The binder covered a surface of oxalate decarboxylase OxdD from Bacillota made up of short stretches of strand and the loops beside them, where acidic side chains lay among glycines and nonpolar groups. All structures and binding effects described here were computed rather than measured, and they may be mistaken.

Target sequence: MKTERVENMCGGEGHVIIKHILGETELNGKCGLYAEVTLEPGCTLGYHEHHGESETYYILSGEGMYDDNGNSRAVKAGDVTYTPDNCGHGLLNTGLEDLVFMALIIKE

Starting binder sequence: GRSVSEELFEEAKALLRKLKKKGGKDKKKSKAFARFEKAMAKLGKNEKKNAKVFEYFIEKFKKRLKD

In silico complex, binder last:
């Protein structure tokens, strides 16, 4: 498994830690990503749009403020988000603990 | 005049300043507070859109000040 640290991802504050659960071979061109993602307190995965794909987050622990195609709502452990093709989203860790979630990109 | 969203933003900032003073020696909290400050500054560029985020911060900051 590969772990990356991405600074100011999609223009967000701080960094994003991405632990890739599957490599390119296993994703087999069907999914763009299957990863465990961590936002430290105050870090943001900046707002971005998906084209030719959808993205699901499954929140494992922590809390945050999720921007759902321009509409903000709180998320917490157990919550699922879904961003359809041609929509956007972003996620800010508003807590004092790590916000950890699974991210899955399904290609069209 | 000033809007409700502008007041929420100013209140969130004021509460964060209080939290920073209360938690001044805790390195982990200080890092988080610095990031919250930067994130809020960006959100403040569109106060109307981000009013719910400021309300959420106010709620959480008030709770943390009581702890």
């Amino acid at each position: 498994m590969k772990t990356e640290r991405v600074e100011n991802m999609c223009g967000g504050e701080g960094h994003v830690i991405i632990k890739h659960i599957l490599g390119e071979t296993e994703l087999n061109g069907k999914c763009g990503l299957y990863a465990e993602v961590t936002l430290e307190p105050g870090c943001t995965l900046g707002y971005h749009e998906h084209h030719g794909e959808s993205e699901t987050y499954y929140i494992l622990s922590g809390e945050g403020m999720y921007d759902d195609n321009g509409n903000s709502r709180a998320v917490k452990a157990g919550d699922v988000t879904y961003t359809p093709d041609n929509c956007g989203h972003g996620l800010l860790n508003t807590g004092l603990e790590d916000l950890v979630f699974m991210a899955l990109i399904i290609k069209e | 005049g000033r809007s409700v969203s502008e007041e929420l933003f100013e209140e969130a900032k004021a509460l964060l300043r209080k939290l920073k003073k209360k938690g001044g020696k805790d390195k982990k909290k200080s890092k988080a507070f610095a990031r919250f400050e930067k994130a809020m500054a960006k959100l403040g560029k569109n106060e109307k859109k981000n009013a719910k985020v400021f309300e959420y911060f106010i709620e959480k900051f008030k709770k943390r000040l009581k702890d």

The 67-residue binder met this surface with its second and third helices. Helix 2, which included positions 28 to 43, lay mainly along target Gly11 to Glu13 and Glu40 to Cys43. Helix 3, which included positions 49 to 64, ran across target Glu63 to Asp67, and both helices reached the segment from Leu92 to Glu97. Each trial was made on the current lead, initially the starting design, and compared with it. Throughout, the replaced residues belong to the binder and their contact partners to the target.

The first trial, K60N, replaced a helix 3 lysine that formed a salt bridge with target Glu63. The predicted verdict was a loss. Asn60 hydrogen-bonded to the backbone of Thr94, while binder Arg64 lost its own bond to that backbone. A charge pair had thus probably been given up for little net gain in hydrogen bonding.

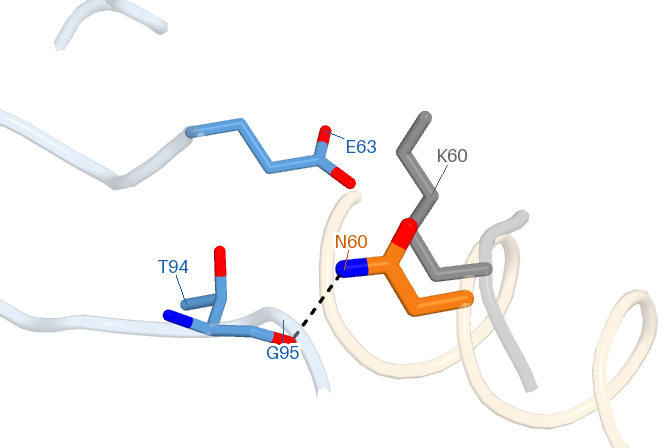
K60N beside target Glu63, Thr94 and Gly95, with the old side chain gray, the new one orange and target residues blue. Only one of the repeated predictions is pictured each time, with dashes for its possible hydrogen bonds; the description keeps to bonds found in a majority of the models.

R64Y changed an arginine one turn further along, which paired with target Glu63, hydrogen-bonded to the Thr94 backbone and lay against Leu96. Bearing this replacement, the binder was predicted to bind more strongly, and it became the current lead. Tyr64 kept the Thr94 and Leu96 contacts without the salt bridge. A rigid ring may have suited the leucine better than a flexible, charged chain, while binder Lys60 still paired with Glu63.

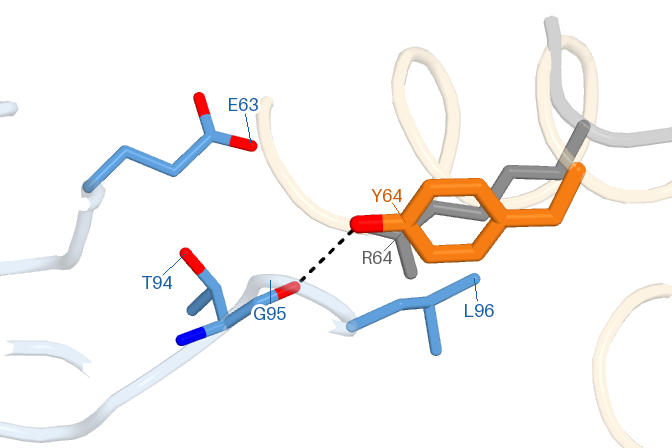
R64Y with target Glu63, Thr94, Gly95 and Leu96.

The next trial combined F33E, K42H and Y64W. Phe33 grazed target Leu96, Lys42 hydrogen-bonded to the Gly11 backbone, and Tyr64 engaged Thr94 and Leu96. Together the replacements greatly weakened predicted binding. The binder could not be placed reliably, so no new contacts could be read. Added negative charge near an acidic surface and the bulk of tryptophan were both possible causes.

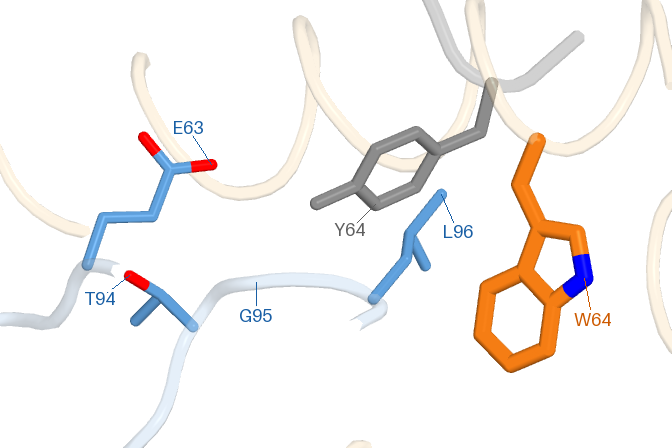
Y64W with target Glu63, Thr94, Gly95 and Leu96.

R35Y, F36L and Y64F were tested together. Arg35 paired with target Glu40, bonded to the Pro41 backbone and touched Glu13, Gly42 and Cys43; Phe36 covered Gly42, Thr94 and Leu96; and Tyr64 bonded to the Thr94 backbone. For this variant, modelled binding deteriorated. Tyr35 kept its packing and added Gly14 but made neither polar link, Leu36 touched only Gly42 and Leu92, and Phe64 lay against Gly95 and Leu96 without a hydrogen bond. The missing polar links probably outweighed gains elsewhere, including a salt bridge from binder Lys42 to Glu13.

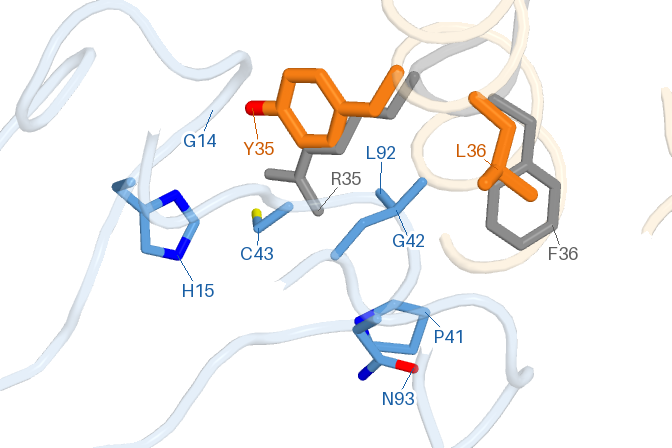
R35Y and F36L with target residues including Gly14, Pro41, Gly42, Cys43 and Leu92.

K38R altered a helix 2 lysine that rested against target Glu13. The computed verdict was neutral, and the current lead was retained. Arg38 kept that contact and added a salt bridge with the glutamate. The charge was unchanged, and a pair exposed to water may have gained little over the separately solvated groups.

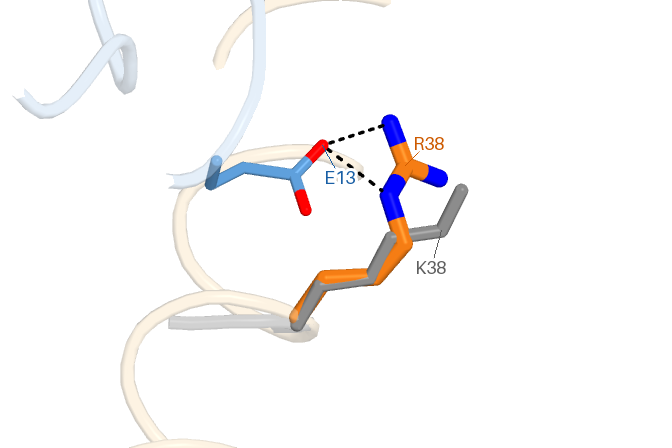
K38R beside target Glu13.

F57A, K60T and Y64I changed successive turns of helix 3, where Phe57 lay on target Leu92 and Thr94, Lys60 paired with Glu63, and Tyr64 engaged Thr94 and Leu96. With these replacements, the binder was predicted to bind far less strongly. Ala57 made no lasting contact, Thr60 only brushed Thr94 and Gly95, and Ile64 kept Leu96 alone. Shortening all three side chains probably cost both buried surface and polar anchoring.

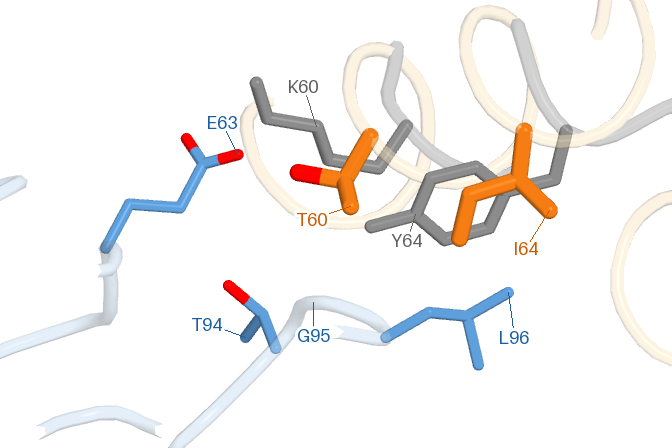
Y64I and K60T with target Glu63, Thr94, Gly95 and Leu96.

K29E, F36V and K60E replaced a lysine at the fringe of target Leu96, the ring covering Gly42, Thr94 and Leu96, and the lysine paired with Glu63. The combination sharply weakened predicted binding. Glu29 had no stable partner, Val36 touched only Pro41, and Glu60 lay against Gly95 with its charge close to Glu63. Repulsion and the loss of the ring were likely contributors, despite a new salt bridge from binder Lys63 to target Glu63.

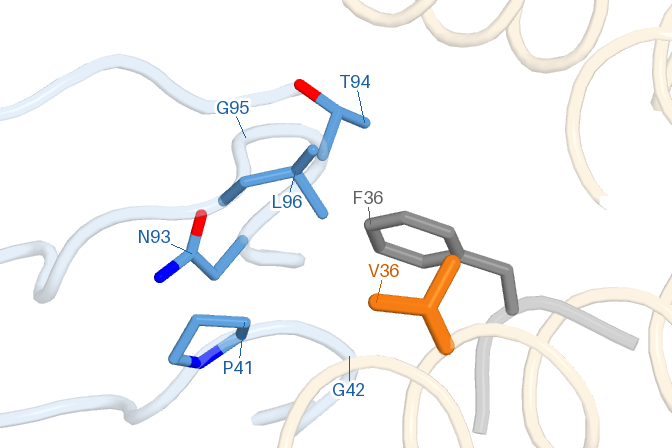
F36V with target Pro41, Gly42 and Asn93 to Leu96.

In the trial of F33L, L43I and K49L, Phe33 and Leu43 had only marginal contact with target Leu96 and Leu92, respectively, whereas Lys49 paired with Asp67 and touched Gly70. Modelled binding deteriorated greatly for this variant. None of the new side chains held a steady contact. The Asp67 salt bridge was the clearest casualty, although the helix 2 replacements could also have disturbed the binder's own packing.

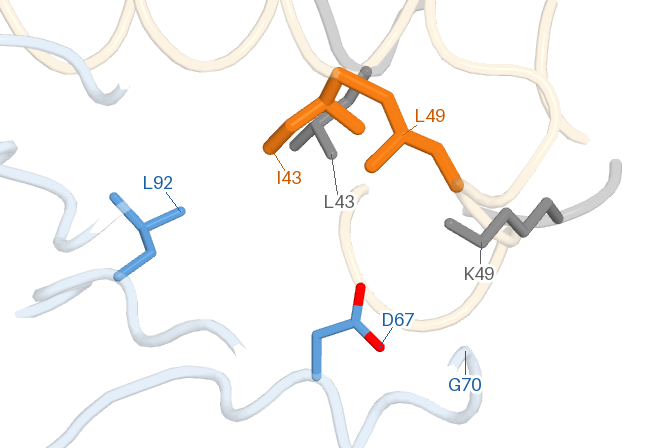
K49L and L43I with target Asp67, Gly70 and Leu92.

R35V, K49I and K60R changed the basic residues paired with target Glu40, Asp67 and Glu63, respectively. The predicted verdict was a large loss. Arg60 preserved its salt bridge, but Val35 merely touched Glu13 and Gly42, and Ile49 lost hold of the target. Short, branched hydrocarbons cannot pair with carboxylates, which pointed to positions 35 and 49 without separating their effects.

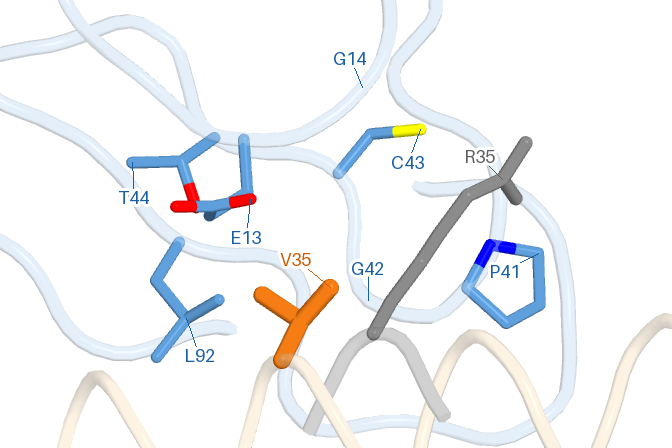
R35V with target residues including Glu13, Pro41, Gly42 and Cys43.

F57L replaced the helix 3 ring that rested on target Leu92 and Thr94. Bearing leucine there, the binder was expected to bind more strongly, and it became the current lead, retaining Tyr64. Leu57 touched only Thr94. Binder Lys52 gained a hydrogen bond to the Ser72 backbone, while binder Phe36 left Leu96 and Lys49 left Gly70. These contacts did not readily explain the gain; the smaller side chain may have let the helix settle more comfortably.

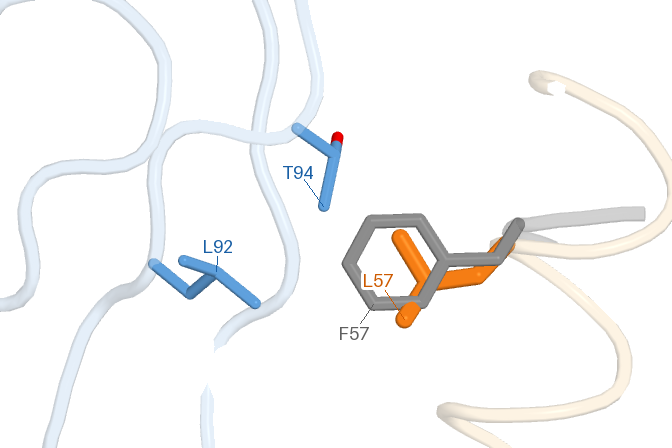
F57L with target Leu92 and Thr94.

K42R, Y56V and K60N were then combined. Lys42 bonded to the backbone of target Gly11, Tyr56 bonded to Glu63 and covered Met65, Ala74 and Thr94, and Lys60 paired with Glu63. The set greatly weakened predicted binding. The binder shifted, and Arg42 took up the links to Glu40 and the Pro41 backbone that binder Arg35 lost. Val56 kept Met65 and Thr94, and Asn60 bonded to the Thr94 backbone. Neither held Glu63, which may have contributed, since K60N alone had already been unfavorable.

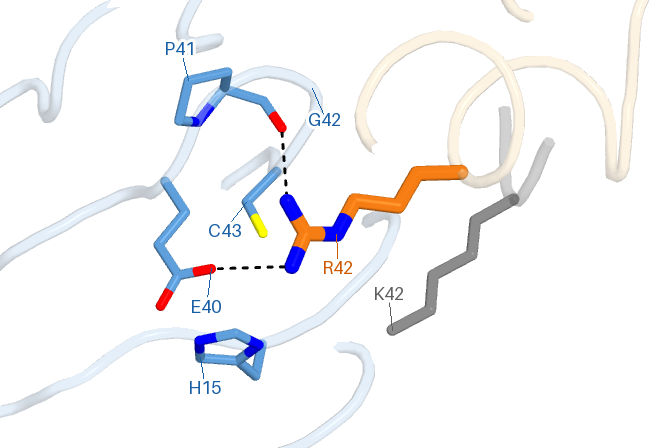
K42R with target His15 and Glu40 to Cys43, the old binder being laid onto the new pose.

K38R, K49R and V53T were conservative replacements of residues that touched target Glu13, paired with Asp67 and rested on Met65, respectively. For this variant, predicted binding improved, and all three were carried into the current lead. Arg38 added a salt bridge with Glu13, Arg49 kept the one with Asp67, and Thr53 stayed on Met65. Binder Lys42 gained a bond to the Gly12 backbone, while binder Ala32 left Pro41 and Lys52 lost its Ser72 bond. K38R alone had been neutral in an earlier lead, so the gain may have come from the other replacements or from the combination.

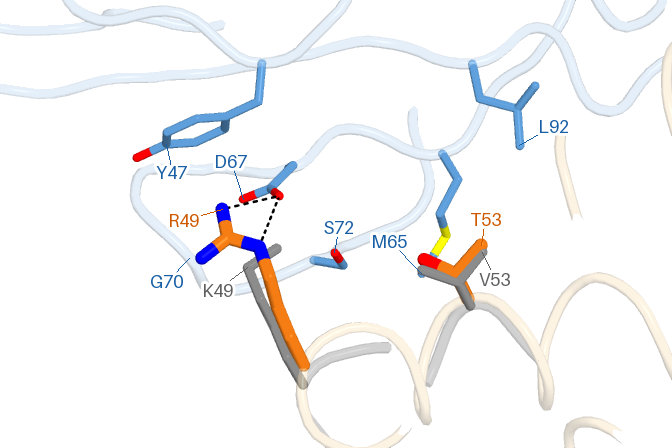
V53T and K49R with target residues including Met65, Asp67, Gly70 and Ser72.

Y56V was next tested alone, replacing the tyrosine that bonded to target Glu63 and covered Met65, Ala74 and Thr94. The computed verdict was neutral, and Tyr56 stayed. Val56 touched only Met65, and binder Lys42 lost its bond to Gly11. The tyrosine's broad footprint therefore seemed dispensable in this setting, perhaps because binder Lys60 still held Glu63.

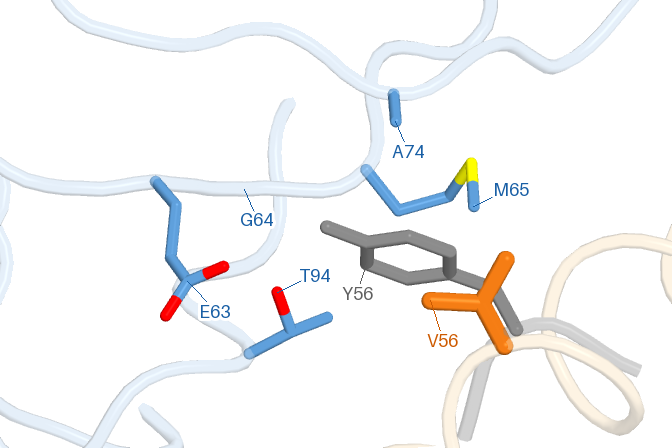
Y56V with target Glu63, Gly64, Met65, Ala74 and Thr94.

A39Y, K42E and R49M replaced an alanine against target Glu13, a lysine that paired with Glu13 and bonded to the Gly11 and Gly12 backbone, and the arginine paired with Asp67. So altered, the binder was predicted to bind much less strongly. Tyr39 reached Thr44 and Leu92, but neither Glu42 nor Met49 kept a stable partner. Glutamate cannot donate hydrogen bonds to backbone carbonyls and would be repelled by Glu13, and the new packing apparently did not repay the lost charge pairs.

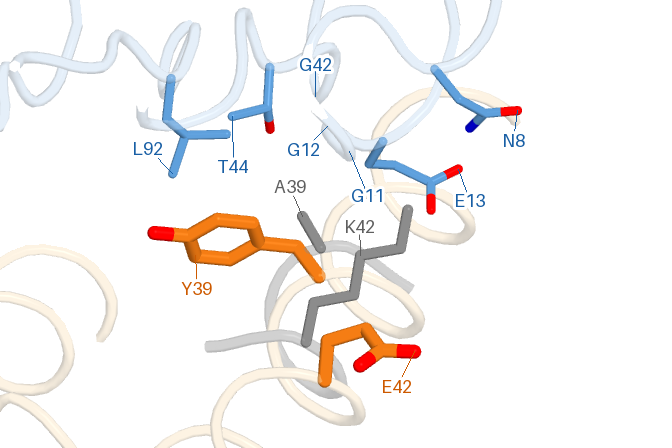
A39Y and K42E with target residues including Gly11 to Glu13, Thr44 and Leu92.

A39N, R49Y and Y64F changed the residues that touched target Glu13, paired with Asp67 and bonded to the Thr94 backbone, respectively. Together they markedly weakened predicted binding. Asn39 kept Glu13 and added hydrogen bonds to Thr44 and the Gly42 backbone. However, Tyr49 only skimmed Gly70 and Ser72, and Phe64, lacking a hydroxyl, lay on Gly95 and Leu96 without bonding to Thr94. The losses on helix 3 probably exceeded any benefit on helix 2.

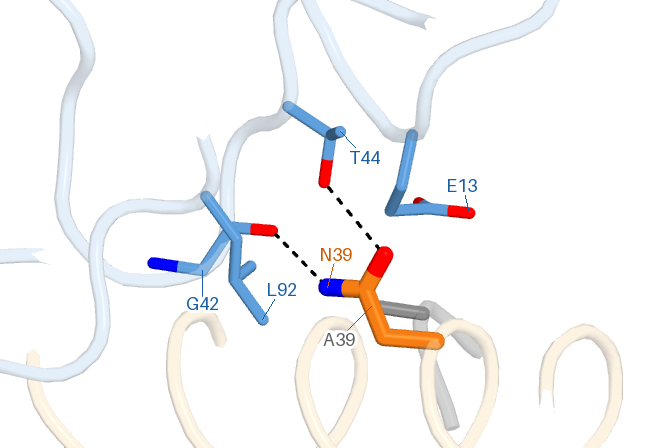
A39N with target Glu13, Gly42, Thr44 and Leu92.

R35Q, F36H and R49S replaced the arginines paired with target Glu40 and Asp67, along with the ring over Gly42 and Thr94. For this variant, modelled binding deteriorated severely. Gln35 hydrogen-bonded to Glu13, His36 to the Gly95 backbone and Ser49 to Ser72, while binder Lys42 and Tyr64 lost their bonds to Gly11 and Thr94. Neutral hydrogen bonds appeared to be poor substitutes for the salt bridges, although no replacement was isolated.

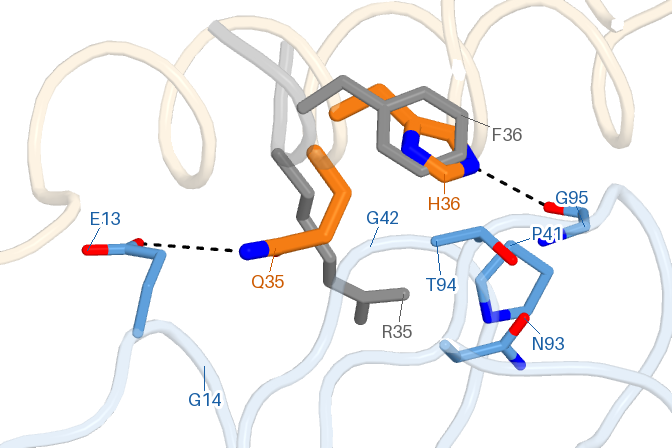
R35Q and F36H with target residues including Glu13, Pro41, Gly42, Thr94 and Gly95.

F33Y added a hydroxyl to a helix 2 ring that had only slight contact with target Leu96. The predicted verdict was neutral, and Phe33 was kept. Tyr33 remained just as peripheral, and its hydroxyl found no target partner, which probably explained the tolerance.

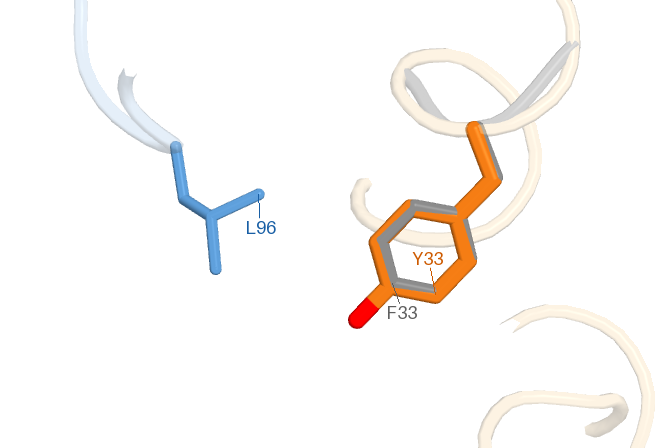
F33Y beside target Leu96.

F36L, K52R and Y56W replaced the ring over target Gly42 and Thr94, a lysine grazing Met65 and Ser72, and the tyrosine spanning Glu63, Met65, Ala74 and Thr94. Bearing these replacements, the binder was expected to bind far less strongly. Leu36 kept only Gly42, Arg52 settled against Ser72, and Trp56 kept Met65 and Ala74. Binder Lys42 lost its backbone bonds, and Thr53 left Met65. Since valine had been tolerated at position 56, tryptophan's bulk or the smaller residue at 36 seemed likelier causes than the missing tyrosine contacts.

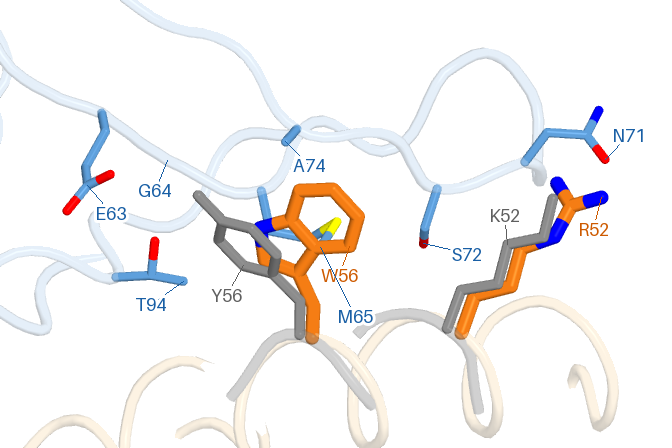
Y56W and K52R with target residues including Glu63, Met65, Ser72, Ala74 and Thr94.

The best design overall carried K38R, K49R, V53T, F57L and Y64 from the R64Y replacement. Its interface was modelled with confidence, and its predicted binding was far better than that of the starting design.

Final binder sequence: GRSVSEELFEEAKALLRKLKKKGGKDKKKSKAFARFERAMAKLGKNEKRNAKTFEYLIEKFKKYLKD

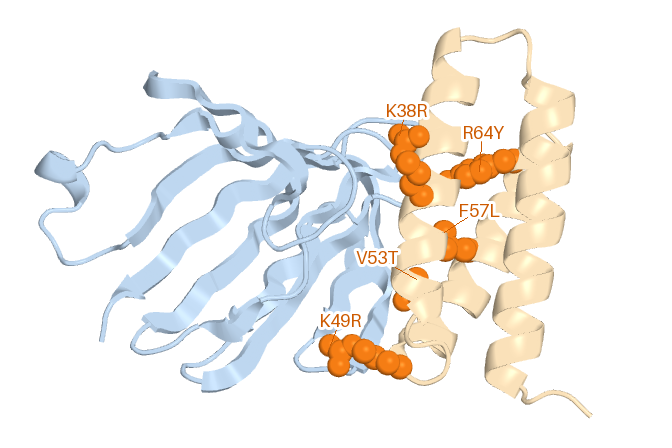
The final complex, with the target pale blue, the binder pale orange and side chains that differ from the start as orange spheres.

Overall, the predictions favored long, basic side chains facing the target's carboxylates: binder Arg35 at Glu40, Lys42 at Glu13 and the adjacent glycine backbone, Arg49 at Asp67 and Lys60 at Glu63. Every variant that removed one of these charges was predicted to be worse, although only position 60 was tested alone. Either lysine or arginine served at position 38, and binder Lys28, paired with target Glu97, was never varied.

Around target Thr94, the predictions favored tyrosine at binder position 64, with its backbone hydrogen bond and packing against Gly95 and Leu96, and leucine over phenylalanine at 57. Phe36 over target Gly42 and Thr53 on Met65 were supported only by combined trials. Position 56 accepted tyrosine or valine, and position 33 phenylalanine or tyrosine. The predictions argued against placing acidic residues near target Glu13 or Glu63, trading salt bridges for nonpolar or neutral contacts, and, more tentatively, introducing tryptophan at 56 or 64.